Nanobody substitutions against a SprT-like protein

The target is a SprT-like domain-containing protein from Mycolicibacterium.

Target sequence: MDPIEFAPFAQELIDEFLPGRGWRFRYDVEPERGGCCRYRDRTITMSRWLVTMWTDEAILDLLLHEIAHAIGREQHLVPPGSAAHGIEWRLLARSIGSRGQRWHYYPGLSDRWPGSEYRW

Starting nanobody, numbered sequentially like the target: QVQLQESGGGLVQAGGSLRLSCAASGSTLRHRPFGWYRQAPGKEREQVAGINLISITNYADSVKGRFTISRDNDTVYLQMNSLKPEDTAVYYCAAWKRLVPRGGDEPDYWGQGTQVTVSS

Here is the predicted structure of the unmutated complex.
Amino acid sequence: MDPIEFAPFAQELIDEFLPGRGWRFRYDVEPERGGCCRYRDRTITMSRWLVTMWTDEAILDLLLHEIAHAIGREQHLVPPGSAAHGIEWRLLARSIGSRGQRWHYYPGLSDRWPGSEYRW
Amino acid sequence: QVQLQESGGGLVQAGGSLRLSCAASGSTLRHRPFGWYRQAPGKEREQVAGINLISITNYADSVKGRFTISRDNDTVYLQMNSLKPEDTAVYYCAAWKRLVPRGGDEPDYWGQGTQVTVSS
Repeated sequence: MDPIEFAPFAQELIDEFLPGRGWRFRYDVEPERGGCCRYRDRTITMSRWLVTMWTDEAILDLLLHEIAHAIGREQHLVPPGSAAHGIEWRLLARSIGSRGQRWHYYPGLSDRWPGSEYRW
Repeated sequence: QVQLQESGGGLVQAGGSLRLSCAASGSTLRHRPFGWYRQAPGKEREQVAGINLISITNYADSVKGRFTISRDNDTVYLQMNSLKPEDTAVYYCAAWKRLVPRGGDEPDYWGQGTQVTVSS
């Protein structure tokens, strides 16, 4: 997807789940990973590079993955000592339309994109 | 505002096939949740198929294996195979304002409907 088109769409999706809570979408300036949910400054980031490389379905699923982390924190649905991708997170992610997988393996990316199966 | 228009309905013999199309005016159908609904005379309207923002699909048990929802950027489709007389109904395309509708939410936007008649 075009990164200029994706950013406002990502913010729209965040606002559906987290209205009025100050959550923002930004592109990652240090693209070591596909996406990140930063609780302290309420920021969801994604690699601008991955937005151009991955399928639209894969990018949207990654966005829902990060939104699930934000919801889990804001609503206290994932206890602070729990595994970040444990059963509580997986049920939440699936309830909002994500596949809910700890690591994401998309056809055509794992064979050609280094570290795709190790990025989240 | 989204305006939806169905097409492709008609008369078909039992065992036949039809392909319904749904076009939206003033918006792209890309990355939006959609549903196909039907209403037979004297019956309540029921969802027969749905597709979410990441193209995960769902079907009513009565049409599973026979009907397929799909989309491209401009159009949502319902491929109906192995049609039965009990599939006779007005078919509606429908959409939600939300990118991820909550369970039980009724669609916000409806098409005018297209008649499908399956003869014995």

Every structure and every effect on binding described here comes from computation, not experiment.

Does R30Y+I56L+L99I bring about stronger predicted binding than that of the starting nanobody?

Prediction: Yes, stronger binding results, and this candidate becomes the incumbent, the best design so far. In CDR1, R30 forms salt bridges with target E5 and D56, whereas Y30 lies against D56 and hydrogen-bonds to it. In CDR2, L56 still rests on target R99, though neighbouring L53 loses target L13. In CDR3, I99 keeps leucine's place against target F9, E12, L13 and E16. These contacts do not clearly explain the gain.

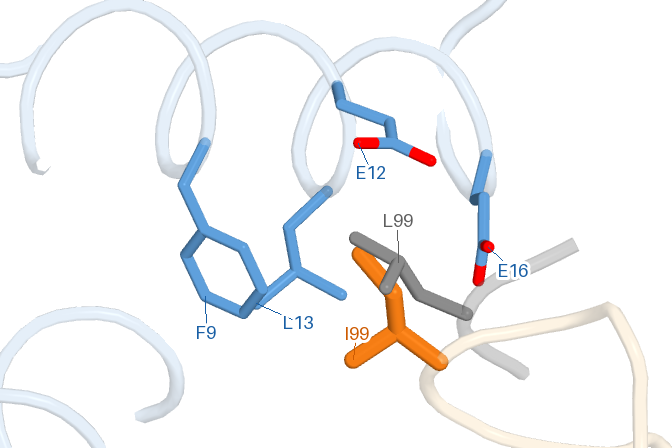
L99I beside target F9, E12, L13 and E16, with the old side chain gray, the new one orange and target residues blue. Only one of the repeated predictions is pictured each time, with dashes for its possible hydrogen bonds; the text goes by what most predictions agree on, which may be fewer bonds.

Does I54T+S55E+R98I+I99V compromise predicted binding relative to the incumbent?

Prediction: Yes, severely, and no reliable pose emerges. Binder I54 sits against target L60, D61 and S98, where threonine offers less nonpolar surface. S55E puts an acid near target E57, R98I removes a positive charge beside target E16, and I99V shortens a well-placed side chain. Any of these could contribute.

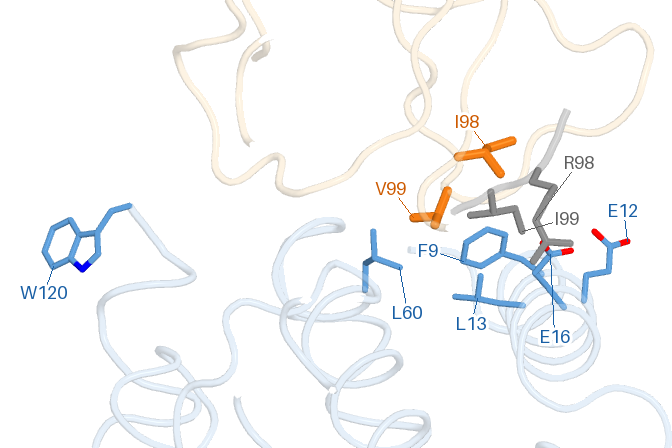
I99V and R98I, with target F9, E12, L13 and E16.

Would one anticipate the I51M+R98A+R102K+G104A variant to bind less well than the incumbent?

Prediction: Yes, weaker binding is anticipated. Binder R98 lies along target E16, which alanine only grazes. Positions 51, 102 and 104 make no lasting target contact before or after. Losing arginine beside an acid is the likeliest cause, although the other substitutions could alter loop shape.

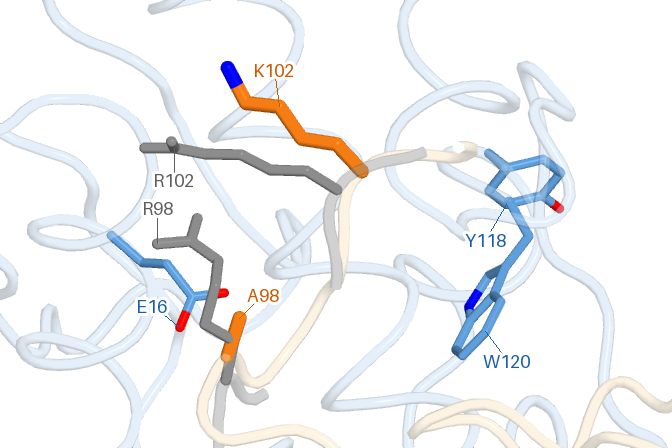
R98A and R102K, with target E16, Y118 and W120.

Would you expect S55R+R98I+R102T to destabilise the binder–target complex?

Prediction: Yes, it is likely much less stable, and its pose is uncertain. Arginine at binder position 55 might seem to suit nearby target E57, but it is far bulkier than serine. R98I again takes the positive charge away from target E16, while R102T changes a residue with no regular target partner.

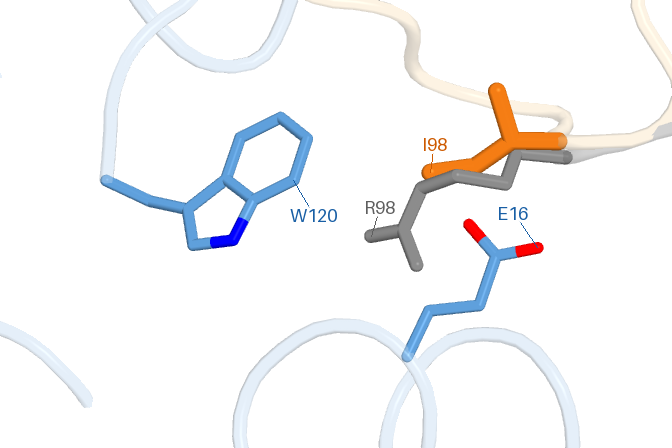
R98I overlaid on the incumbent's pose, with target E16 and W120.

Does Y30K+H31W+F34W+L53I bring about stronger predicted binding than that of the incumbent?

Prediction: Yes, binding strengthens, and this candidate is the new incumbent. Binder K30 gives up tyrosine's contact with target D56 for a salt bridge to E5. W31 keeps histidine's contacts with target M1, F9 and L60 and a hydrogen bond to D56, and its larger ring also reaches E5 and F6. I53 adds target L60 to the L64 that leucine touches, while position 34 stays out of the interface. Fuller coverage of this nonpolar patch plausibly helps, though no single substitution can take the credit.

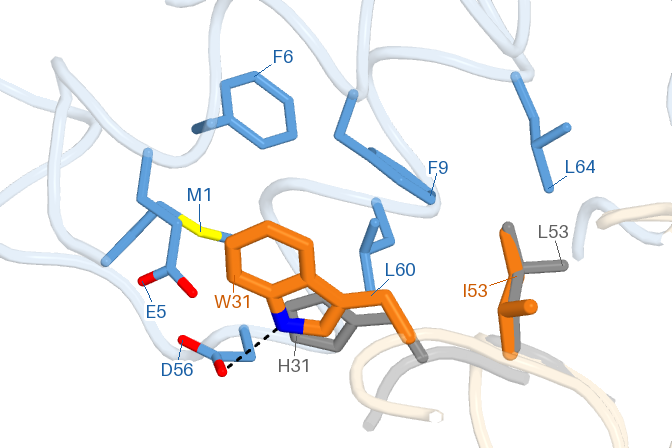
H31W and L53I, with target M1, E5, F6, F9, D56, L60 and L64.

Does I53R+S55G+L56I+I99E compromise predicted binding relative to the incumbent?

Prediction: Yes, heavily, with no dependable pose. I53R brings a charge to target L60 and L64, and I99E puts an acid between target E12 and E16, so both replace nonpolar contacts with probably unsuitable chemistry. S55G removes the hydroxyl that hydrogen-bonds to target E57 in the incumbent. L56I simply restores the starting residue.

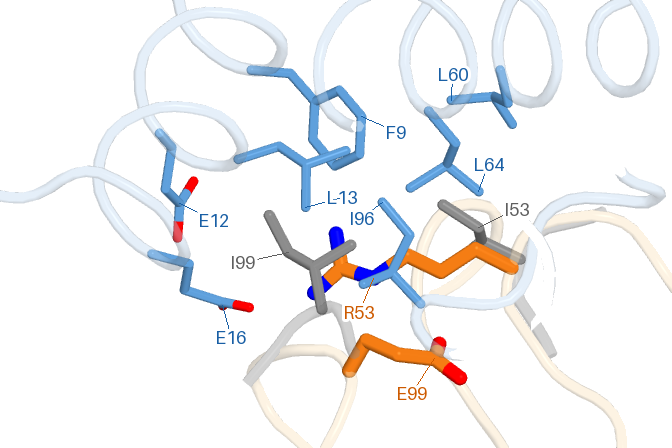
I99E and I53R overlaid on the incumbent's pose, with target F9, E12, L13, E16, L60 and L64.

Would one anticipate the I53Y+I54L+S55I variant to bind less well than the incumbent?

Prediction: Yes, far weaker binding is anticipated, and the binder cannot be placed reliably. The incumbent's paired CDR2 isoleucines fit against target L60, D61 and L64. Tyrosine adds bulk and leucine moves the branch point, either of which may spoil that fit. Isoleucine at 55 cannot replace serine's hydrogen bond to target E57.

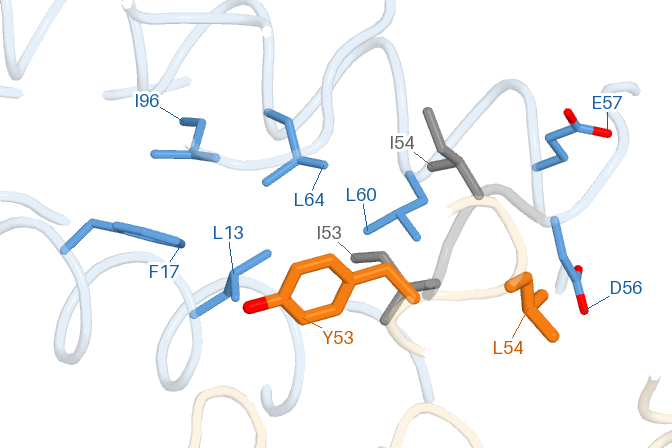
I54L and I53Y, with target E57, L60 and L64.

Would you expect K30N+I54D+I99L to destabilise the complex?

Prediction: Yes, it is likely greatly destabilised, and no clear pose is found. Neutral N30 cannot form lysine's salt bridge with target E5. I54D places an acid beside target D61 and nonpolar L60, a probable mismatch with both. I99L is less suspect, since the starting nanobody docks with leucine there.

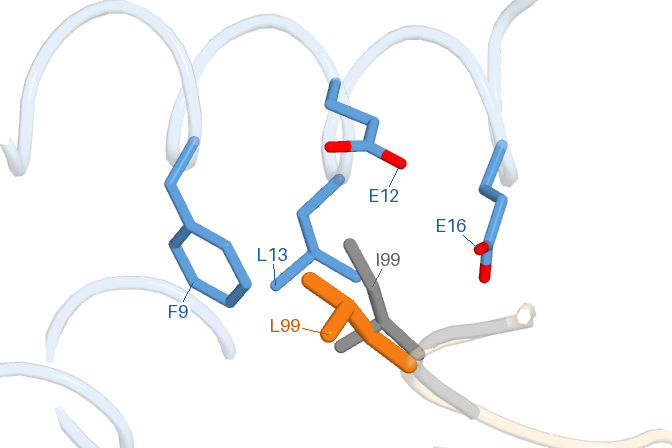
I99L overlaid on the incumbent's pose, with target F9, E12, L13 and E16.

Does I54V+I99L+D105E bring about stronger predicted binding than that of the incumbent?

Prediction: No, binding weakens sharply. Binder V54 keeps target L60 and D61 but loses S98, gaining a backbone hydrogen bond to target R99. Binder L99 loses target E12, and I53 moves from target L60 to L13. Position 105 remains without a steady partner. These small rearrangements hardly explain so large a drop, but they suggest that exact side-chain shape matters.

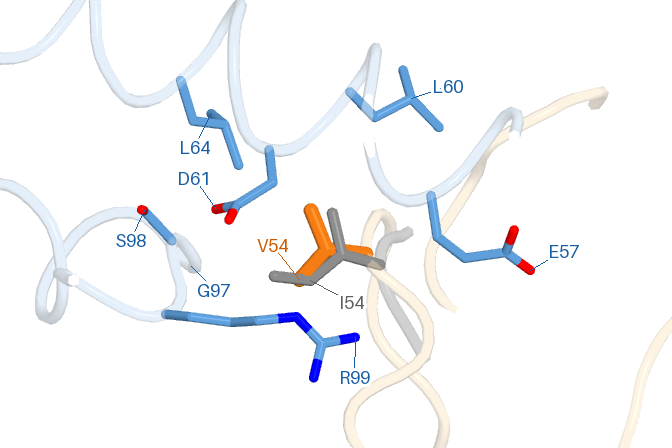
I54V, with target L60, D61, S98 and R99.

Does I53F+L56E+R98K+I99Y compromise predicted binding relative to the incumbent?

Prediction: Yes, greatly, and the pose shifts. Binder F53 trades target L64 for F9. E56 loses leucine's contact with target R99, despite the complementary charge. K98 still touches target E16 but lacks the salt bridge that the incumbent's arginine makes. Y99 gains a hydrogen bond to target E12, yet elsewhere binder W31 loses target F6 and its bond to D56, and binder N52 loses its bond to the backbone of target G97. The larger rings may push the loops out of position.

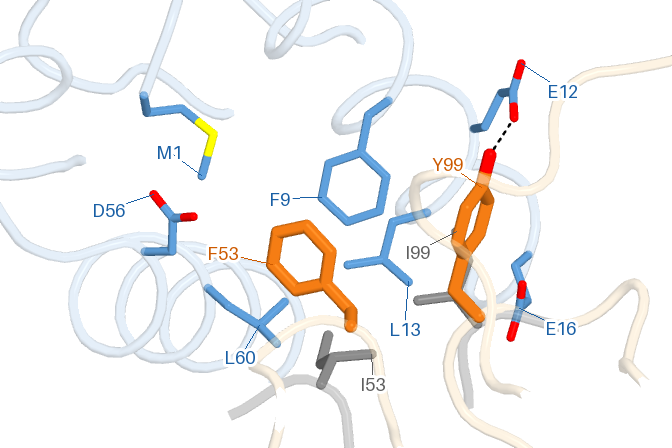
I99Y and I53F, with target F9, E12, L13, E16 and L60.

Would one anticipate the R32S+N52F+I54F variant to bind less well than the incumbent?

Prediction: Yes, much poorer binding is anticipated, without a trustworthy pose. Serine cannot reproduce the salt bridge from binder R32 to target E12, nor can phenylalanine make N52's hydrogen bond to target G97. The new rings may also crowd CDR2 against the surface around target L60 and D61.

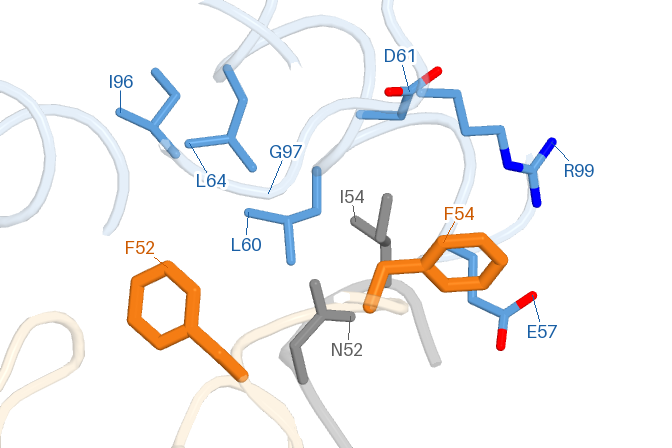
I54F and N52F, with target L60, D61 and G97.

Would you expect K30D+I53L+R98Y to destabilise the complex?

Prediction: Yes, a large loss of stability is likely, and the pose is unresolved. K30D turns attraction to target E5 into probable repulsion, and R98Y removes the charge paired with target E16. I53L restores a residue that earlier designs accommodate, so the charge changes are the stronger suspects.

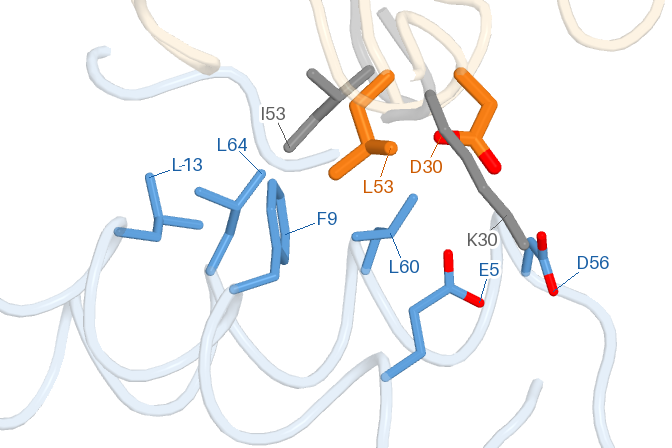
I53L and K30D overlaid on the incumbent's pose, with target E5, D56, L60 and L64.

Does I53L+I54T+S55N+V100A bring about stronger predicted binding than that of the incumbent?

Prediction: No, binding is far weaker. Binder L53 loses target L60 and T54 loses target S98, although N55 preserves the hydrogen bond to target E57. In CDR3, V100 touches target F17 and I96, but the shorter alanine no longer reaches I96. The pose shifts, bringing binder P33, N52 and N58 against target W120, which apparently does not make up for the thinner nonpolar contact.

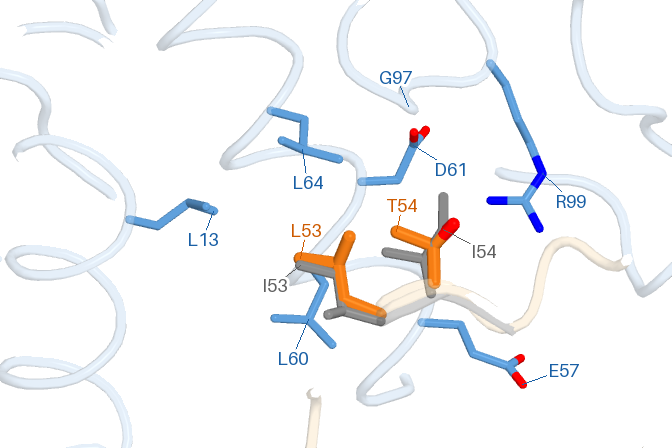
I54T and I53L, with the incumbent overlaid on the candidate's pose, beside target L60, D61 and L64.

Does K30R+I53V+R98M+I99T compromise predicted binding relative to the incumbent?

Prediction: Yes, badly, and no convincing pose appears. K30R keeps the positive charge near target E5, but R98M removes the one beside E16. Valine at 53 and threonine at 99 offer less nonpolar surface to target L60 and L64 and to F9 and L13, respectively. Their separate effects are unknown.

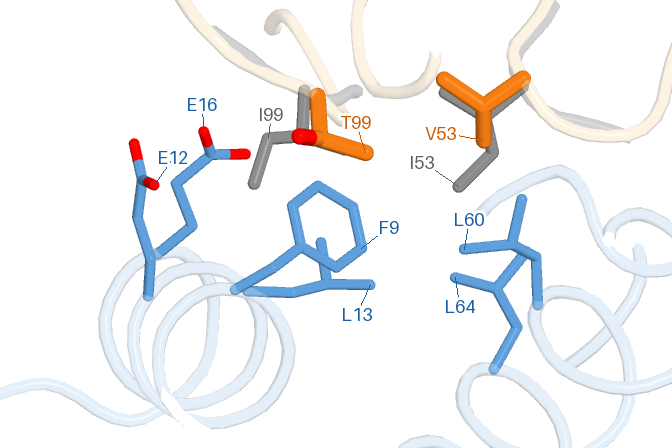
I99T and I53V overlaid on the incumbent's pose, with target F9, L13, E16, L60 and L64.

Would one anticipate the R32V+I54Y+S55K variant to bind less well than the incumbent?

Prediction: Yes, far weaker binding is anticipated, with the pose in doubt. R32V gives up the salt bridge to target E12, and Y54 may be too large for isoleucine's place against target L60 and D61. Any attraction between K55 and target E57 seems insufficient to compensate.

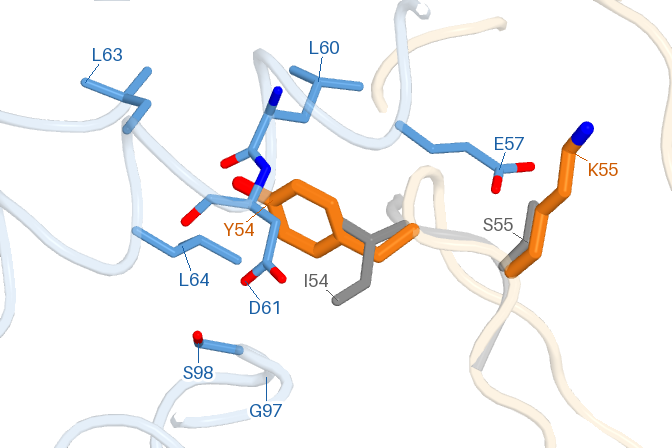
I54Y and S55K overlaid on the incumbent's pose, with target E57, L60, D61 and S98.

Would you expect K30H+N52H+S55Y to destabilise the complex?

Prediction: Yes, it is likely strongly destabilised, with no settled pose. Histidine, usually uncharged, is probably a poor replacement for lysine beside target E5. H52 and Y55 can form hydrogen bonds, but their rings may not fit where the smaller N52 and S55 meet target G97 and E57.

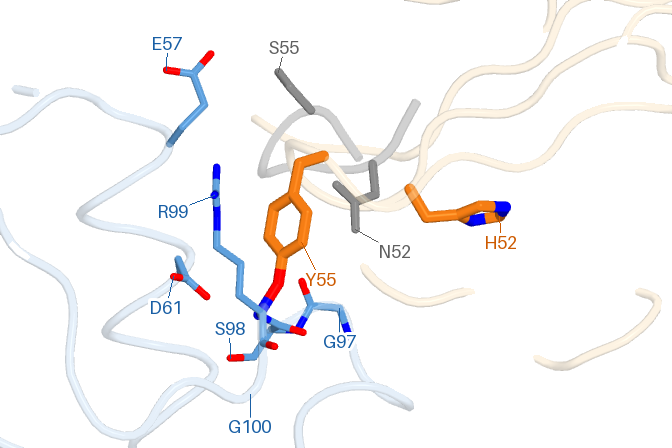
S55Y and N52H, with target E57, D61 and G97.

Does I53L+R98I+I99T bring about stronger predicted binding than that of the incumbent?

Prediction: No, binding weakens. Binder L53 keeps target L64 but loses L60, and I98 only brushes target E16, with no salt bridge. T99 keeps target F9 and L13 and adds a hydrogen bond to E16, but lies less closely against E12 and E16. Because a pose survives here, R98I or I99T alone probably does not account for the larger losses in other candidates carrying them.

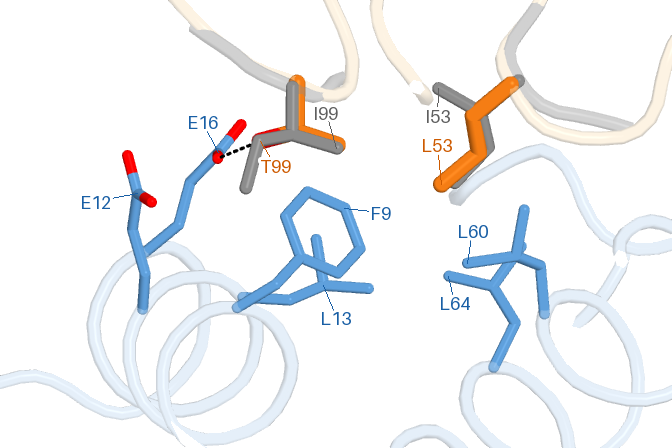
I99T and I53L, with target F9, E12, L13, E16, L60 and L64.

Does R32Y+S55Q+R98I+I99W compromise predicted binding relative to the incumbent?

Prediction: Yes, severely, and the binder has no credible placement. Replacing binder R32 and R98 removes the charged partners of target E12 and E16 together. Tryptophan may overfill isoleucine's space against target F9 and L13, and glutamine lengthens the side chain facing target E57.

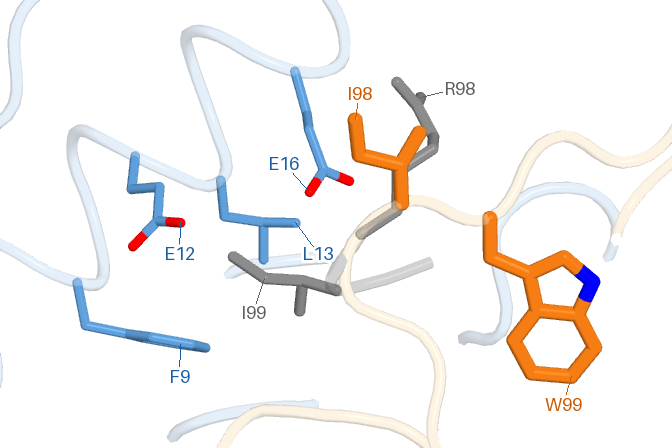
I99W and R98I overlaid on the incumbent's pose, with target F9, E12, L13 and E16.

Would one anticipate the W31H+R32E+I54V variant to bind less well than the incumbent?

Prediction: Yes, much weaker binding is anticipated, and the pose is unreliable. W31H restores the smaller ring, which in earlier designs does not reach target E5 or F6. R32E sets an acid against target E12, probably causing repulsion, and I54V trims the side chain beside target L60.

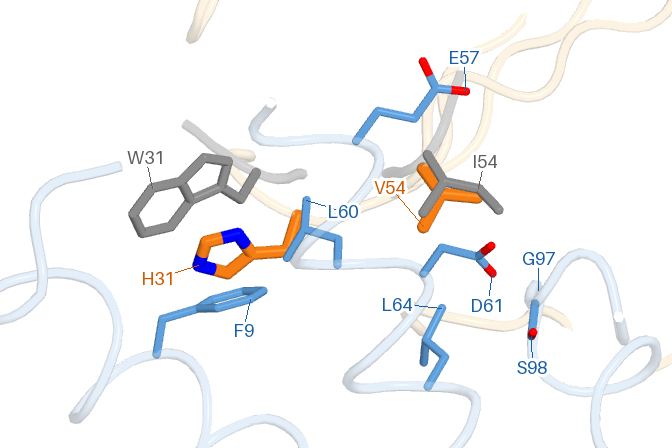
I54V and W31H, with target F9, L60, D61 and S98.

The best design overall is the Y30K+H31W+F34W+L53I candidate, which also carries I56L and L99I from the first candidate. It is predicted to bind far better than the starting nanobody, and its modelled interface is moderately confident.

Final sequence: QVQLQESGGGLVQAGGSLRLSCAASGSTLKWRPWGWYRQAPGKEREQVAGINIISLTNYADSVKGRFTISRDNDTVYLQMNSLKPEDTAVYYCAAWKRIVPRGGDEPDYWGQGTQVTVSS

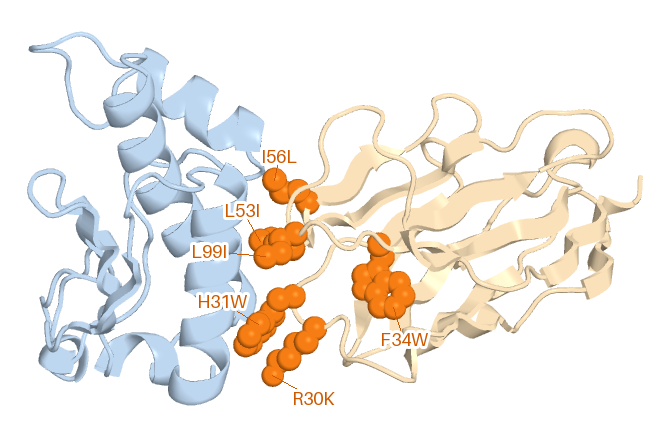
The whole final complex, with the target pale blue, the binder pale orange and side chains that differ from the start as orange spheres.

The predictions favor a binder that covers this target's nonpolar helical surface with closely fitted side chains. Binder W31 supplies a large ring for target M1, F6, F9 and L60 and a hydrogen bond to D56. Isoleucines at binder 53 and 54 meet target L60, D61 and L64, and L56 rests on target R99. Binder I99 covers target F9 and L13 and V100 reaches F17 and I96, while both hydrogen-bond through the backbone to target E16.

Around this core, the predictions favor positive charges facing the target's acids, with binder K30, R32 and R98 paired with E5, E12 and E16, and small polar residues at binder 52 and 55 for target G97 and E57. They disfavor losing those charges, adding acids near the target's own, putting rings at binder 52 to 55 or 99, and shortening the branched nonpolar residues. Because every candidate combines substitutions, these preferences are inferences from groups of changes.